The target is the NADP-binding domain of a 6-phosphogluconate dehydrogenase from flowering plants (Mesangiospermae), an enzyme that makes NADPH in the pentose phosphate pathway. Every structure and every binding outcome described here is computed; none has been measured.

Target sequence: MASPAPAPPAAAAGTTPPLRIGLAGLTSMGQNLALNIAEKGFPISVYNRTAAKVDATVSRAAKEGALPVLGHRYPRAFVLSLVRPHTVVLLVQAGRAVDATIDALVPYLDARDAIVDSGNEWY

Starting binder, a 67-residue minibinder: FVRYTLDTMAELVKMIDKERARILEIVHTFLLEELEKAKKETGKVSDEIYNRFKSLDEKIIEANKEV

Predicted starting complex, target first:
């Protein structure tokens, strides 16, 4: 019976990090986006400051066909689960929420890393 | 790190591997579809914003087809 974490363990040696893109911000739109990416066959790492939303996203992934979504409650594990250079899509409200999310991630980001700010104010 | 917006995401797409670029295309197209739904359901989305987003989506899709 395999019950591995859906993420590669942080200490796993010799395993290629499988996750190409991380998504931070798990409103219902963010959850739907993560599941859409996973359904197309791309494992995705997800992060949210509110852990209940991470749990909800992972639960939905399991129910919708064991989709490859890796949930993270903490910014370090989230960033370190990604292939270098790290690429993170933010789907959070502009202003304080996006600033707080970036501040949480900054300690673990390199100069070559990319953040894509979706600017969730367009609607 | 470097901070991109949806307006500049096409530049990032050109600089990363094809798999990540494909995922970013999926992201952009998804957001365009959500914007389109919001425009129809609420009327709060301007045509200018929608058209800009659609044009960027087309550029990203074209960049990924390259072959």
């Amino acid at each position: 019976m395999a019950s591995p974490a859906p993420a590669p363990p942080a200490a796993a040696a010799g395993t290629t990090p499988p996750l190409r893109i991380g998504l931070a911000g798990l409103t219902s739109m963010g959850q739907n986006l993560a599941l859409n990416i996973a359904e197309k066959g791309f494992p995705i790492s997800v992060y949210n400051r509110t852990a209940a939303k991470v749990d909800a996203t992972v639960s939905r992934a399991a129910k919708e066909g064991a989709l490859p979504v890796l949930g993270h409650r903490y910014p370090r594990a989230f960033v370190l689960s990604l292939v270098r250079p790290h690429t993170v899509v933010l789907l959070v409200q502009a202003g304080r929420a996006v600033d707080a999310t970036i501040d949480a991630l900054v300690p673990y980001l390199d100069a070559r890393d990319a953040i894509v700010d979706s600017g969730n104010e367009w609607y | 790190f470097v901070r991109y917006t949806l307006d500049t995401m096409a530049e990032l797409v050109k600089m990363i591997d094809k798999e990540r670029a494909r995922i970013l295309e999926i992201v952009h197209t998804f957001l365009l579809e959500e914007l389109e739904k919001a425009k129809k359901e609420t009327g709060k989305v301007s045509d200018e914003i929608y058209n800009r987003f659609k044009s960027l989506d087309e550029k990203i899709i074209e960049a990924n087809k390259e072959v």

The site on the target combines a helix running from Met29 to Lys40, strands that include Ile21, Thr87, Val89 and Ala114 to Asp117, and loops that contribute Arg20, Phe42, Arg84, Pro85, Leu91, Trp122 and Tyr123. It is largely nonpolar, with charge at Arg20, Asp113 and Asp117. The binder lays its first strand beside target residues Asp113 to Asp117, sets its long helix 2 across the target's helix and Arg20, and adds contacts from helices 1 and 3. This starting design is the first current lead, and each mutant is compared with the lead of its moment.

Q: Two positions on the binder's helix 2 change together. Is R20Q + L35A expected to be affinity-enhancing or affinity-reducing?

A: Expected to be neither, so the lead stays as it is. The binder's Arg20 hydrogen-bonds through its side chain to Thr87 and to the backbone of Arg84 and Pro85. Gln20 gives these up for a hydrogen bond to the backbone of the target's Arg20. Ala35 still touches Trp122, as Leu35 does. New contacts probably help to offset the losses: binder Asp17 forms a salt bridge with the target's Arg20, and binder Val45 reaches Trp122.

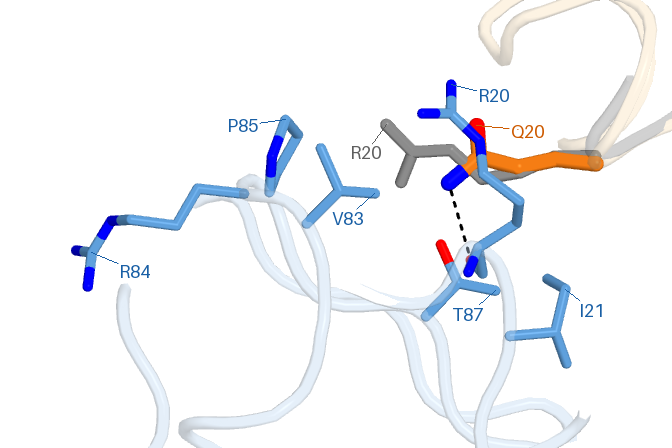
Close-up of R20Q, with the old side chain in gray, the new one in orange and target residues Arg20, Ile21, Val83, Arg84, Pro85 and Thr87 in blue. Each close-up shows one of several predicted models, with close polar atoms joined by dashes; only those that persist from model to model count as bonds in the text.

Q: Which direction does binding move with Y4K + F53I, one mutation in strand 1 and one in helix 3?

A: Downward, by a large predicted margin, and the lead is kept. Tyr4 packs against Ala114 and Val116, while its backbone pairs with Ile115 and Asp117; Phe53 rests on Trp122. The mutant has no reliably predicted placement on the target, so there are no new contacts to read. A charged lysine is probably a poor replacement for an aromatic ring beside Ala114 and Val116, but the two mutations cannot be separated here.

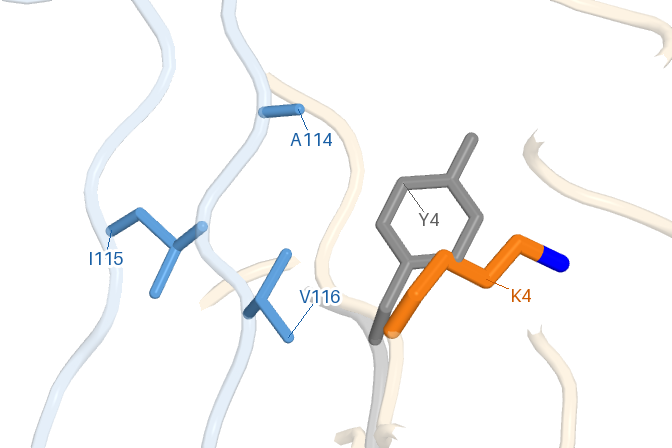
Close-up of Y4K, with target residues Ala114, Ile115 and Val116.

Q: Good or bad for binding: L31F, in the middle of helix 2?

A: Good, by prediction, and plainly so; Phe31 joins the current lead. Leu31 packs on Trp122 alone. Phe31 instead meets Met29, Leu33, Leu91 and Ser118, and binder Arg20 also picks up a contact with Val83. The likely reason is that the larger aromatic side chain covers more of this mostly nonpolar surface.

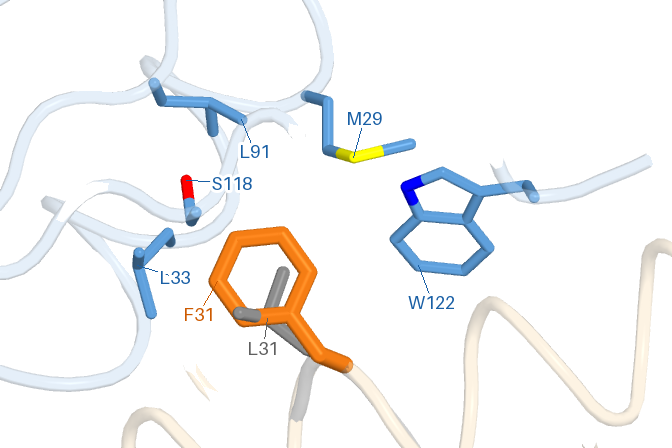
Close-up of L31F, with target residues Met29, Leu33, Leu91, Ser118 and Trp122.

Q: Could L6S, in the loop after strand 1, boost the avidity of the binder for the target?

A: No, it is predicted to weaken binding, and the lead is unchanged. Leu6 packs on the target's Ser118. Ser6 swaps that for a side-chain hydrogen bond to the backbone of the same residue. Two contacts elsewhere also go: binder Arg20 with Val83, and Phe31 with Met29. One new hydrogen bond probably doesn't repay the lost nonpolar contact.

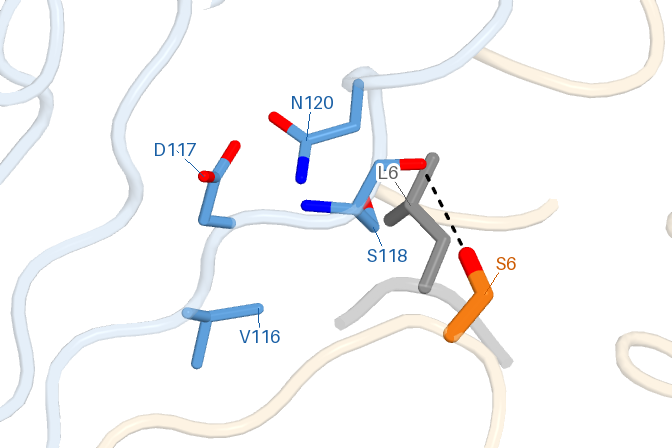
Close-up of L6S, with target residues Val116, Asp117, Ser118 and Asn120.

Q: With respect to the target, does the V2T variant of the binder, changed in strand 1, bind more tightly than the current lead?

A: No, predicted binding is essentially unchanged, and Val2 stays. This residue meets the target through its backbone, which hydrogen-bonds with Asp113 and Ile115, and Thr2 keeps both bonds. That is probably why the side chain matters little here. The only listed loss is the contact between binder Arg20 and Val83.

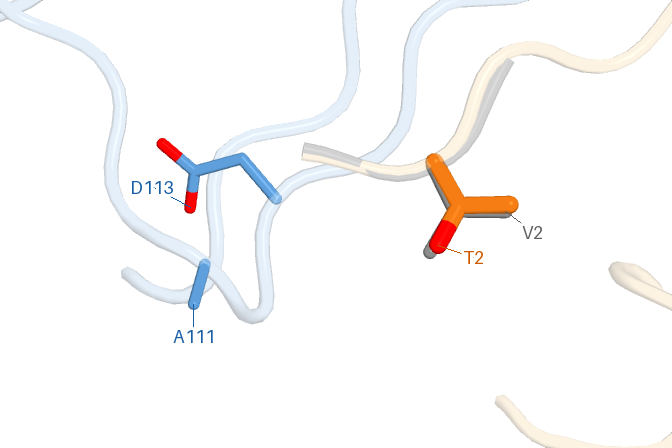
Close-up of V2T, with target residues Ala111 and Asp113.

Q: Rate Y4K + F30W, in strand 1 and helix 2, as positive, negative, or null for affinity.

A: Negative, most likely, and strongly so; the lead stands. Lys4 keeps its backbone hydrogen bonds with Ile115 and Asp117 but loses the packing on Ala114 and Val116. Phe30 packs on Met29, Asn32 and Leu33, whereas Trp30 only grazes Leu33 and Asn36. Binder Glu19 also loses its salt bridge with the target's Arg20. New contacts from Leu6 and binder Arg20 don't rescue the mutant. Lost nonpolar packing is a plausible cause, though the share owed to each mutation is unknown.

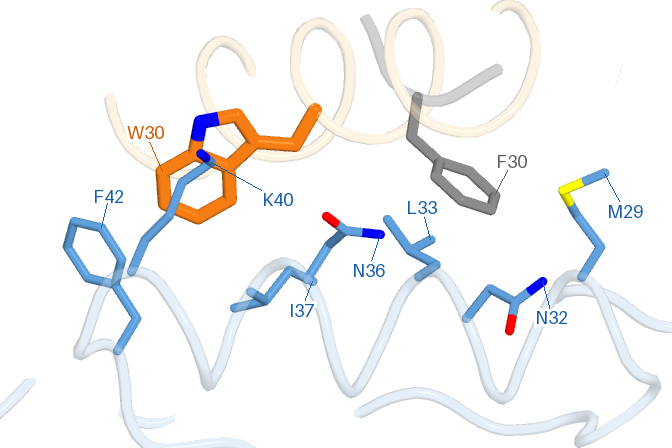
Close-up of F30W, with target residues Met29, Asn32, Leu33, Asn36, Ile37, Lys40 and Phe42.

Q: Is L24W, on helix 2, expected to be affinity-enhancing or affinity-reducing?

A: Expected to be reducing, so Leu24 remains in the lead. Leu24 touches only Ile21. Trp24 touches Ile21, Thr87, Val88, Val89 and Val116, and hydrogen-bonds to Thr87. Yet binder Arg20 loses its own hydrogen bond to Thr87, and Val27 loses Val89. The bulky side chain may gain its contacts at its neighbors' expense, so a longer contact list need not mean a better binder.

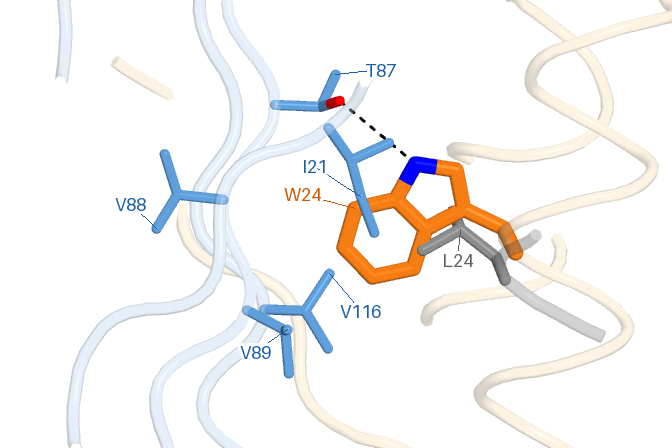
Close-up of L24W, with target residues Ile21, Thr87, Val88, Val89 and Val116.

Q: Which direction does binding move with R20T, near the start of helix 2?

A: Downward, by prediction, and the lead keeps its arginine. Arg20 packs on the target's Arg20, Ile21 and Val83, and hydrogen-bonds to Thr87 and to the backbone of Arg84 and Pro85. Thr20 retains only packing on Thr87. A new salt bridge between binder Asp17 and the target's Arg20 doesn't make up the difference. The shorter side chain probably cannot reach enough of the surface.

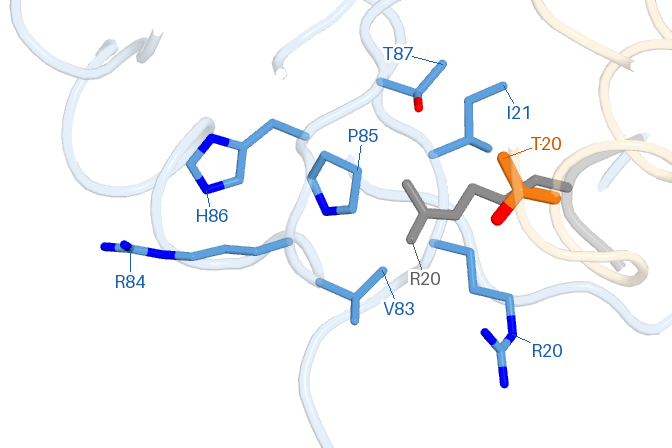
Close-up of R20T, with target residues Arg20, Ile21, Val83, Arg84, Pro85, His86 and Thr87.

Q: Good or bad for binding: L12N + F30V, in helices 1 and 2?

A: Bad, by prediction, and neither mutation is carried forward. Leu12 packs on Ala114, but Asn12 holds no steady contact. Val30 trades Met29 and Asn32 for Asn36, Ile37 and Lys40, while keeping Leu33. The whole binder shifts on the target, and Glu19 loses its salt bridge with the target's Arg20. Putting a polar side chain beside Ala114 is a likely handicap, but the shift blurs what each mutation does.

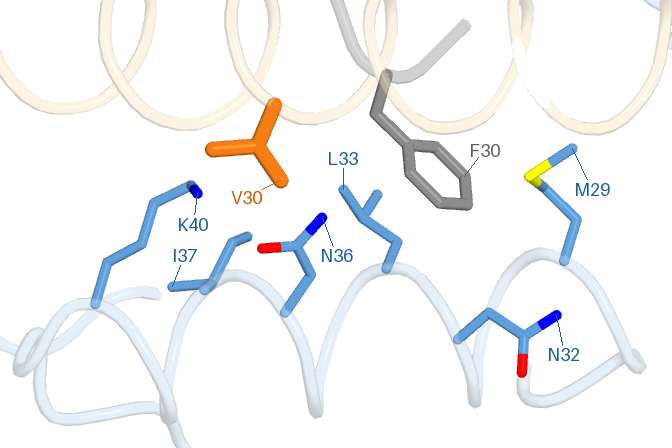
Close-up of F30V, with target residues Met29, Asn32, Leu33, Asn36, Ile37 and Lys40.

Q: Could E34S, on helix 2, boost the avidity of the binder for the target?

A: No, it is predicted to weaken binding, and by a large margin; Glu34 stays in the lead. Glu34 packs on Met29, a contact that the smaller Ser34 almost loses. Binder Asp7 also ends up near the target's Glu121, where like charges should repel. These changes point the right way but look modest beside so large a predicted drop, so the contacts explain it only in part.

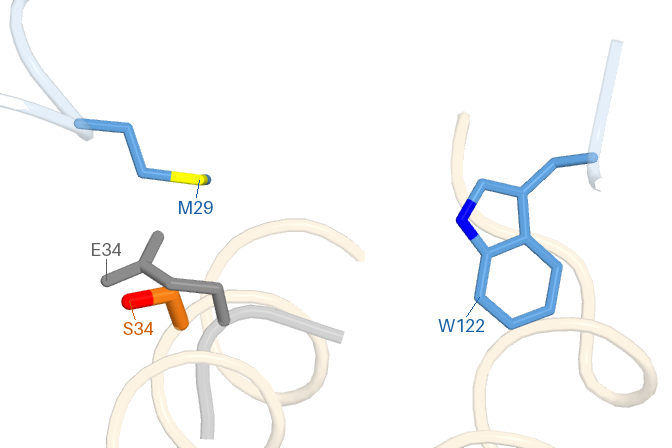
Close-up of E34S, with target residues Met29 and Trp122.

Q: With respect to the target, does the R22M variant of the binder, changed on helix 2, bind more tightly than the current lead?

A: No, predicted binding is essentially unchanged, and Arg22 is kept. Both Arg22 and Met22 pack on Phe42. The positive charge is probably not essential at this position, since an uncharged side chain makes the same contact.

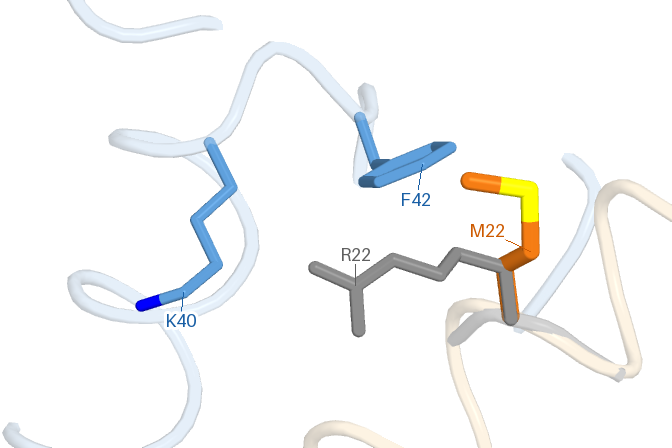
Close-up of R22M, with target residues Lys40 and Phe42.

Q: Rate L35M, on helix 2, as positive, negative, or null for affinity.

A: Null, most likely, and the lead does not change. Leu35 packs on Trp122, and so does Met35. The two side chains are both nonpolar and similar in size, which probably accounts for the level result.

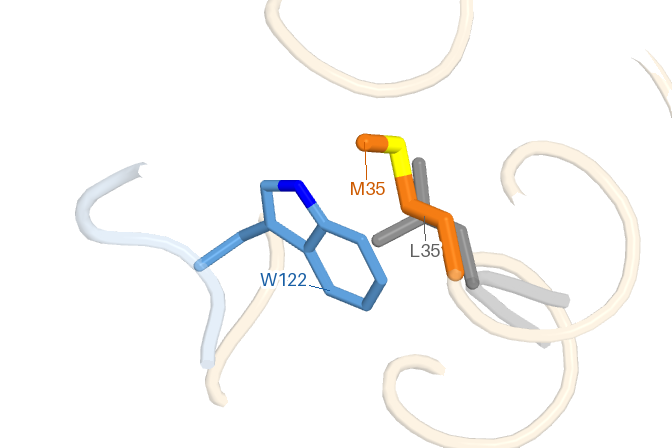
Close-up of L35M, with target residue Trp122.

Q: Is F1Y + R20M, at the binder's first residue and on helix 2, expected to be affinity-enhancing or affinity-reducing?

A: Expected to be reducing, and by a large margin, so the lead holds. Tyr1 still packs on Leu109, Asp113 and Ile115 but loses Ile102. Met20 packs on the target's Arg20 and Thr87 but makes none of the hydrogen bonds that Arg20 makes to Thr87, Arg84 and Pro85. Methionine's nonpolar side chain is a poor substitute for those bonds, which may explain part of the drop. The contribution of F1Y remains unclear.

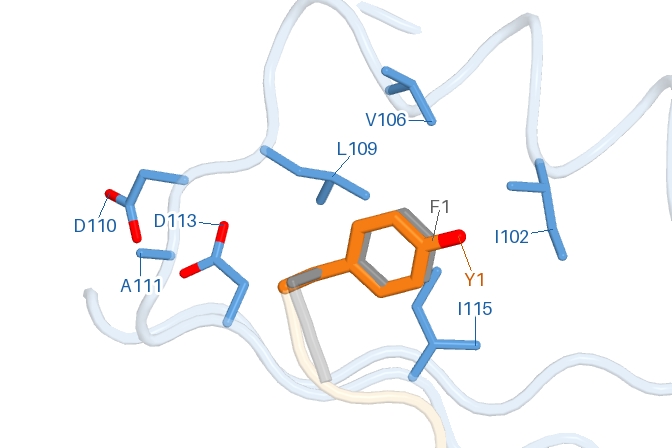
Close-up of F1Y, with target residues Ile102, Val106, Leu109, Asp110, Ala111, Asp113 and Ile115.

Q: Which direction does binding move with L6E + K44R, two loop mutations?

A: Downward, by prediction, and the lead is retained. Leu6 packs on Ser118, while Glu6 makes only glancing contact with Asp117, Ser118 and Gly119. Position 44 has no steady target contact as either lysine or arginine. A negative charge close to the target's Asp117 is probably unwelcome, although the pair was not split.

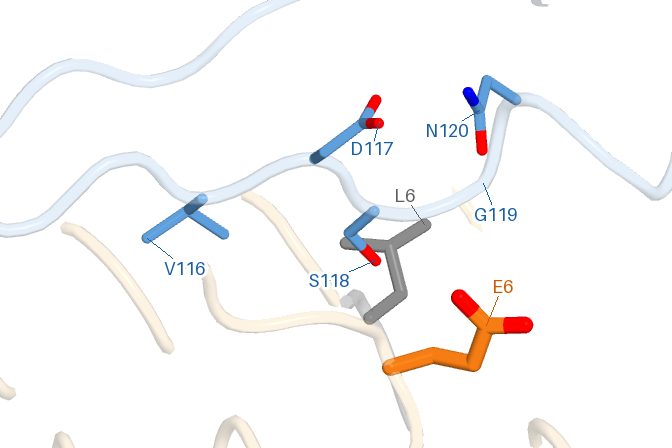
Close-up of L6E, with target residues Val116, Asp117, Ser118, Gly119 and Asn120.

Q: Good or bad for binding: E19V + A63H, in helices 2 and 3?

A: Good, by prediction, and both mutations enter the current lead beside Phe31. The contacts do not explain why. Val19 still packs on the target's Arg20 and Phe42, but the salt bridge that Glu19 makes with that arginine is gone. Position 63 touches nothing on the target steadily, before or after. The gain belongs to the pair, and neither mutation can claim it.

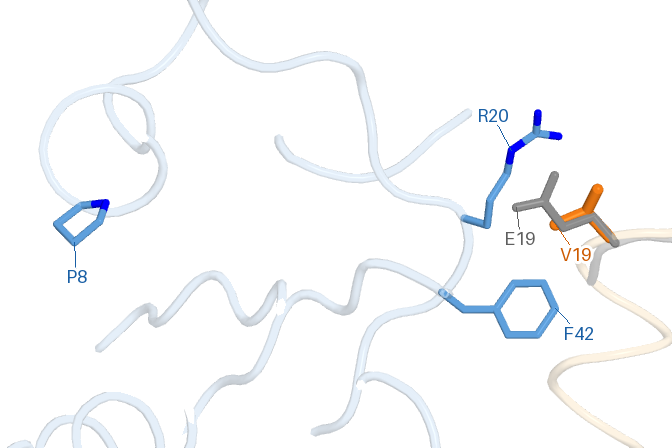
Close-up of E19V, with target residues Pro8, Arg20 and Phe42.

Q: Could L12V, on helix 1, boost the avidity of the binder for the target?

A: No, it is predicted to weaken binding, and Leu12 stays in the lead. Leu12 packs on Ala114; Val12 has no steady contact, and neighboring Met9 loses Val116. Valine is nonpolar too, so its smaller size is the probable problem.

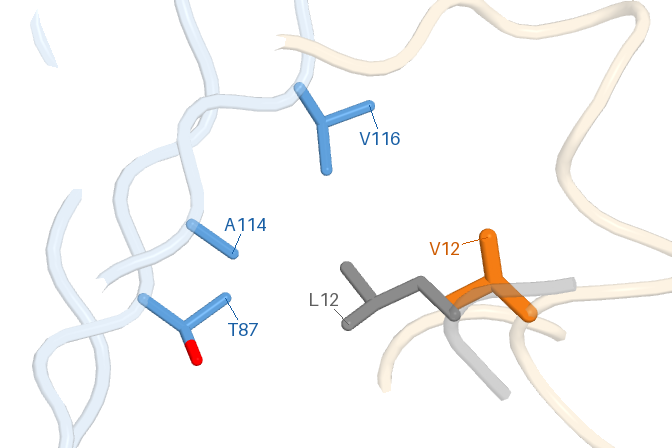
Close-up of L12V, with target residues Thr87, Ala114 and Val116.

Q: With respect to the target, does the V19E + E66N variant of the binder, changed on helix 2 and in the loop near the end of the chain, bind more tightly than the current lead?

A: Yes, it is predicted to bind more tightly, and both mutations are carried forward. Glu19 packs on the target's Arg20 and Phe42, as Val19 does, and restores the salt bridge with that arginine. Opposite charges meeting there are a reasonable partial explanation. Position 66 has no steady contact as either residue, yet its share cannot be ruled out. Elsewhere, Leu6 gains Trp122, and Leu35 and Val45 gain Tyr123.

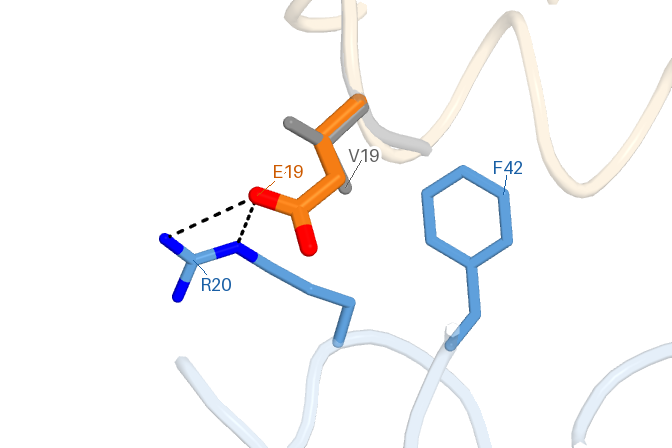
Close-up of V19E, with target residues Arg20 and Phe42.

This last mutant is the overall best, with a large predicted improvement over the starting design. It differs from the start by L31F, A63H and E66N, since position 19 has returned to glutamate.

Final binder: FVRYTLDTMAELVKMIDKERARILEIVHTFFLEELEKAKKETGKVSDEIYNRFKSLDEKIIEHNKNV

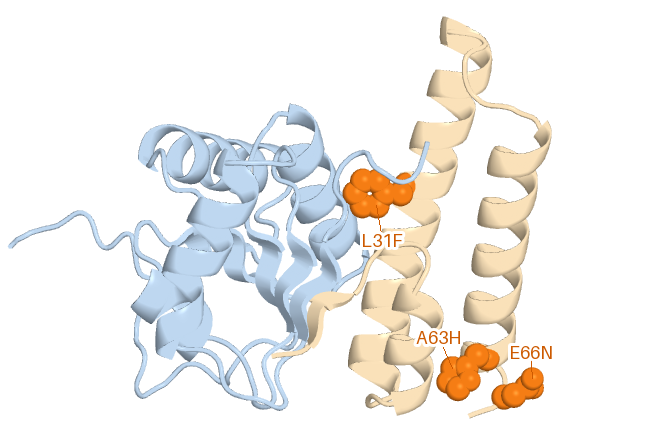
The whole final complex, with the target in pale blue, the binder in pale orange and the side chains that differ from the start as orange spheres.

Q: What does this target want from a binder?

A: The predictions favor a strand whose backbone pairs with Asp113, Ile115 and Asp117, followed by nonpolar side chains that fit closely. Position 2 accepts valine or threonine. Tyr4 looks worth keeping, as both lysine mutants fall far behind, though each carries a second mutation. Leucine suits positions 6 and 12: serine at 6 and valine at 12 are each predicted to weaken binding on their own.

On helix 2, phenylalanine at 31 is the clearest single gain. Phenylalanine at 30 is the safer choice, since tryptophan and valine appear only in losing pairs. Position 24 favors leucine over bulky tryptophan, and Glu34 should not become serine. Arginine at 20 is favored over threonine, and probably over methionine; glutamine is tolerated alongside L35A. Positions 22 and 35 are more forgiving.

Position 19 stays open: glutamate pairs with the target's Arg20, yet both the change to valine and the change back come with predicted gains, each beside a second mutation. A63H and E66N may therefore help without touching the target, which only single mutants could settle. What to avoid is charge against the nonpolar strand, negative charge near Asp117, and side chains too short to keep their contacts or so large that they disturb their neighbors.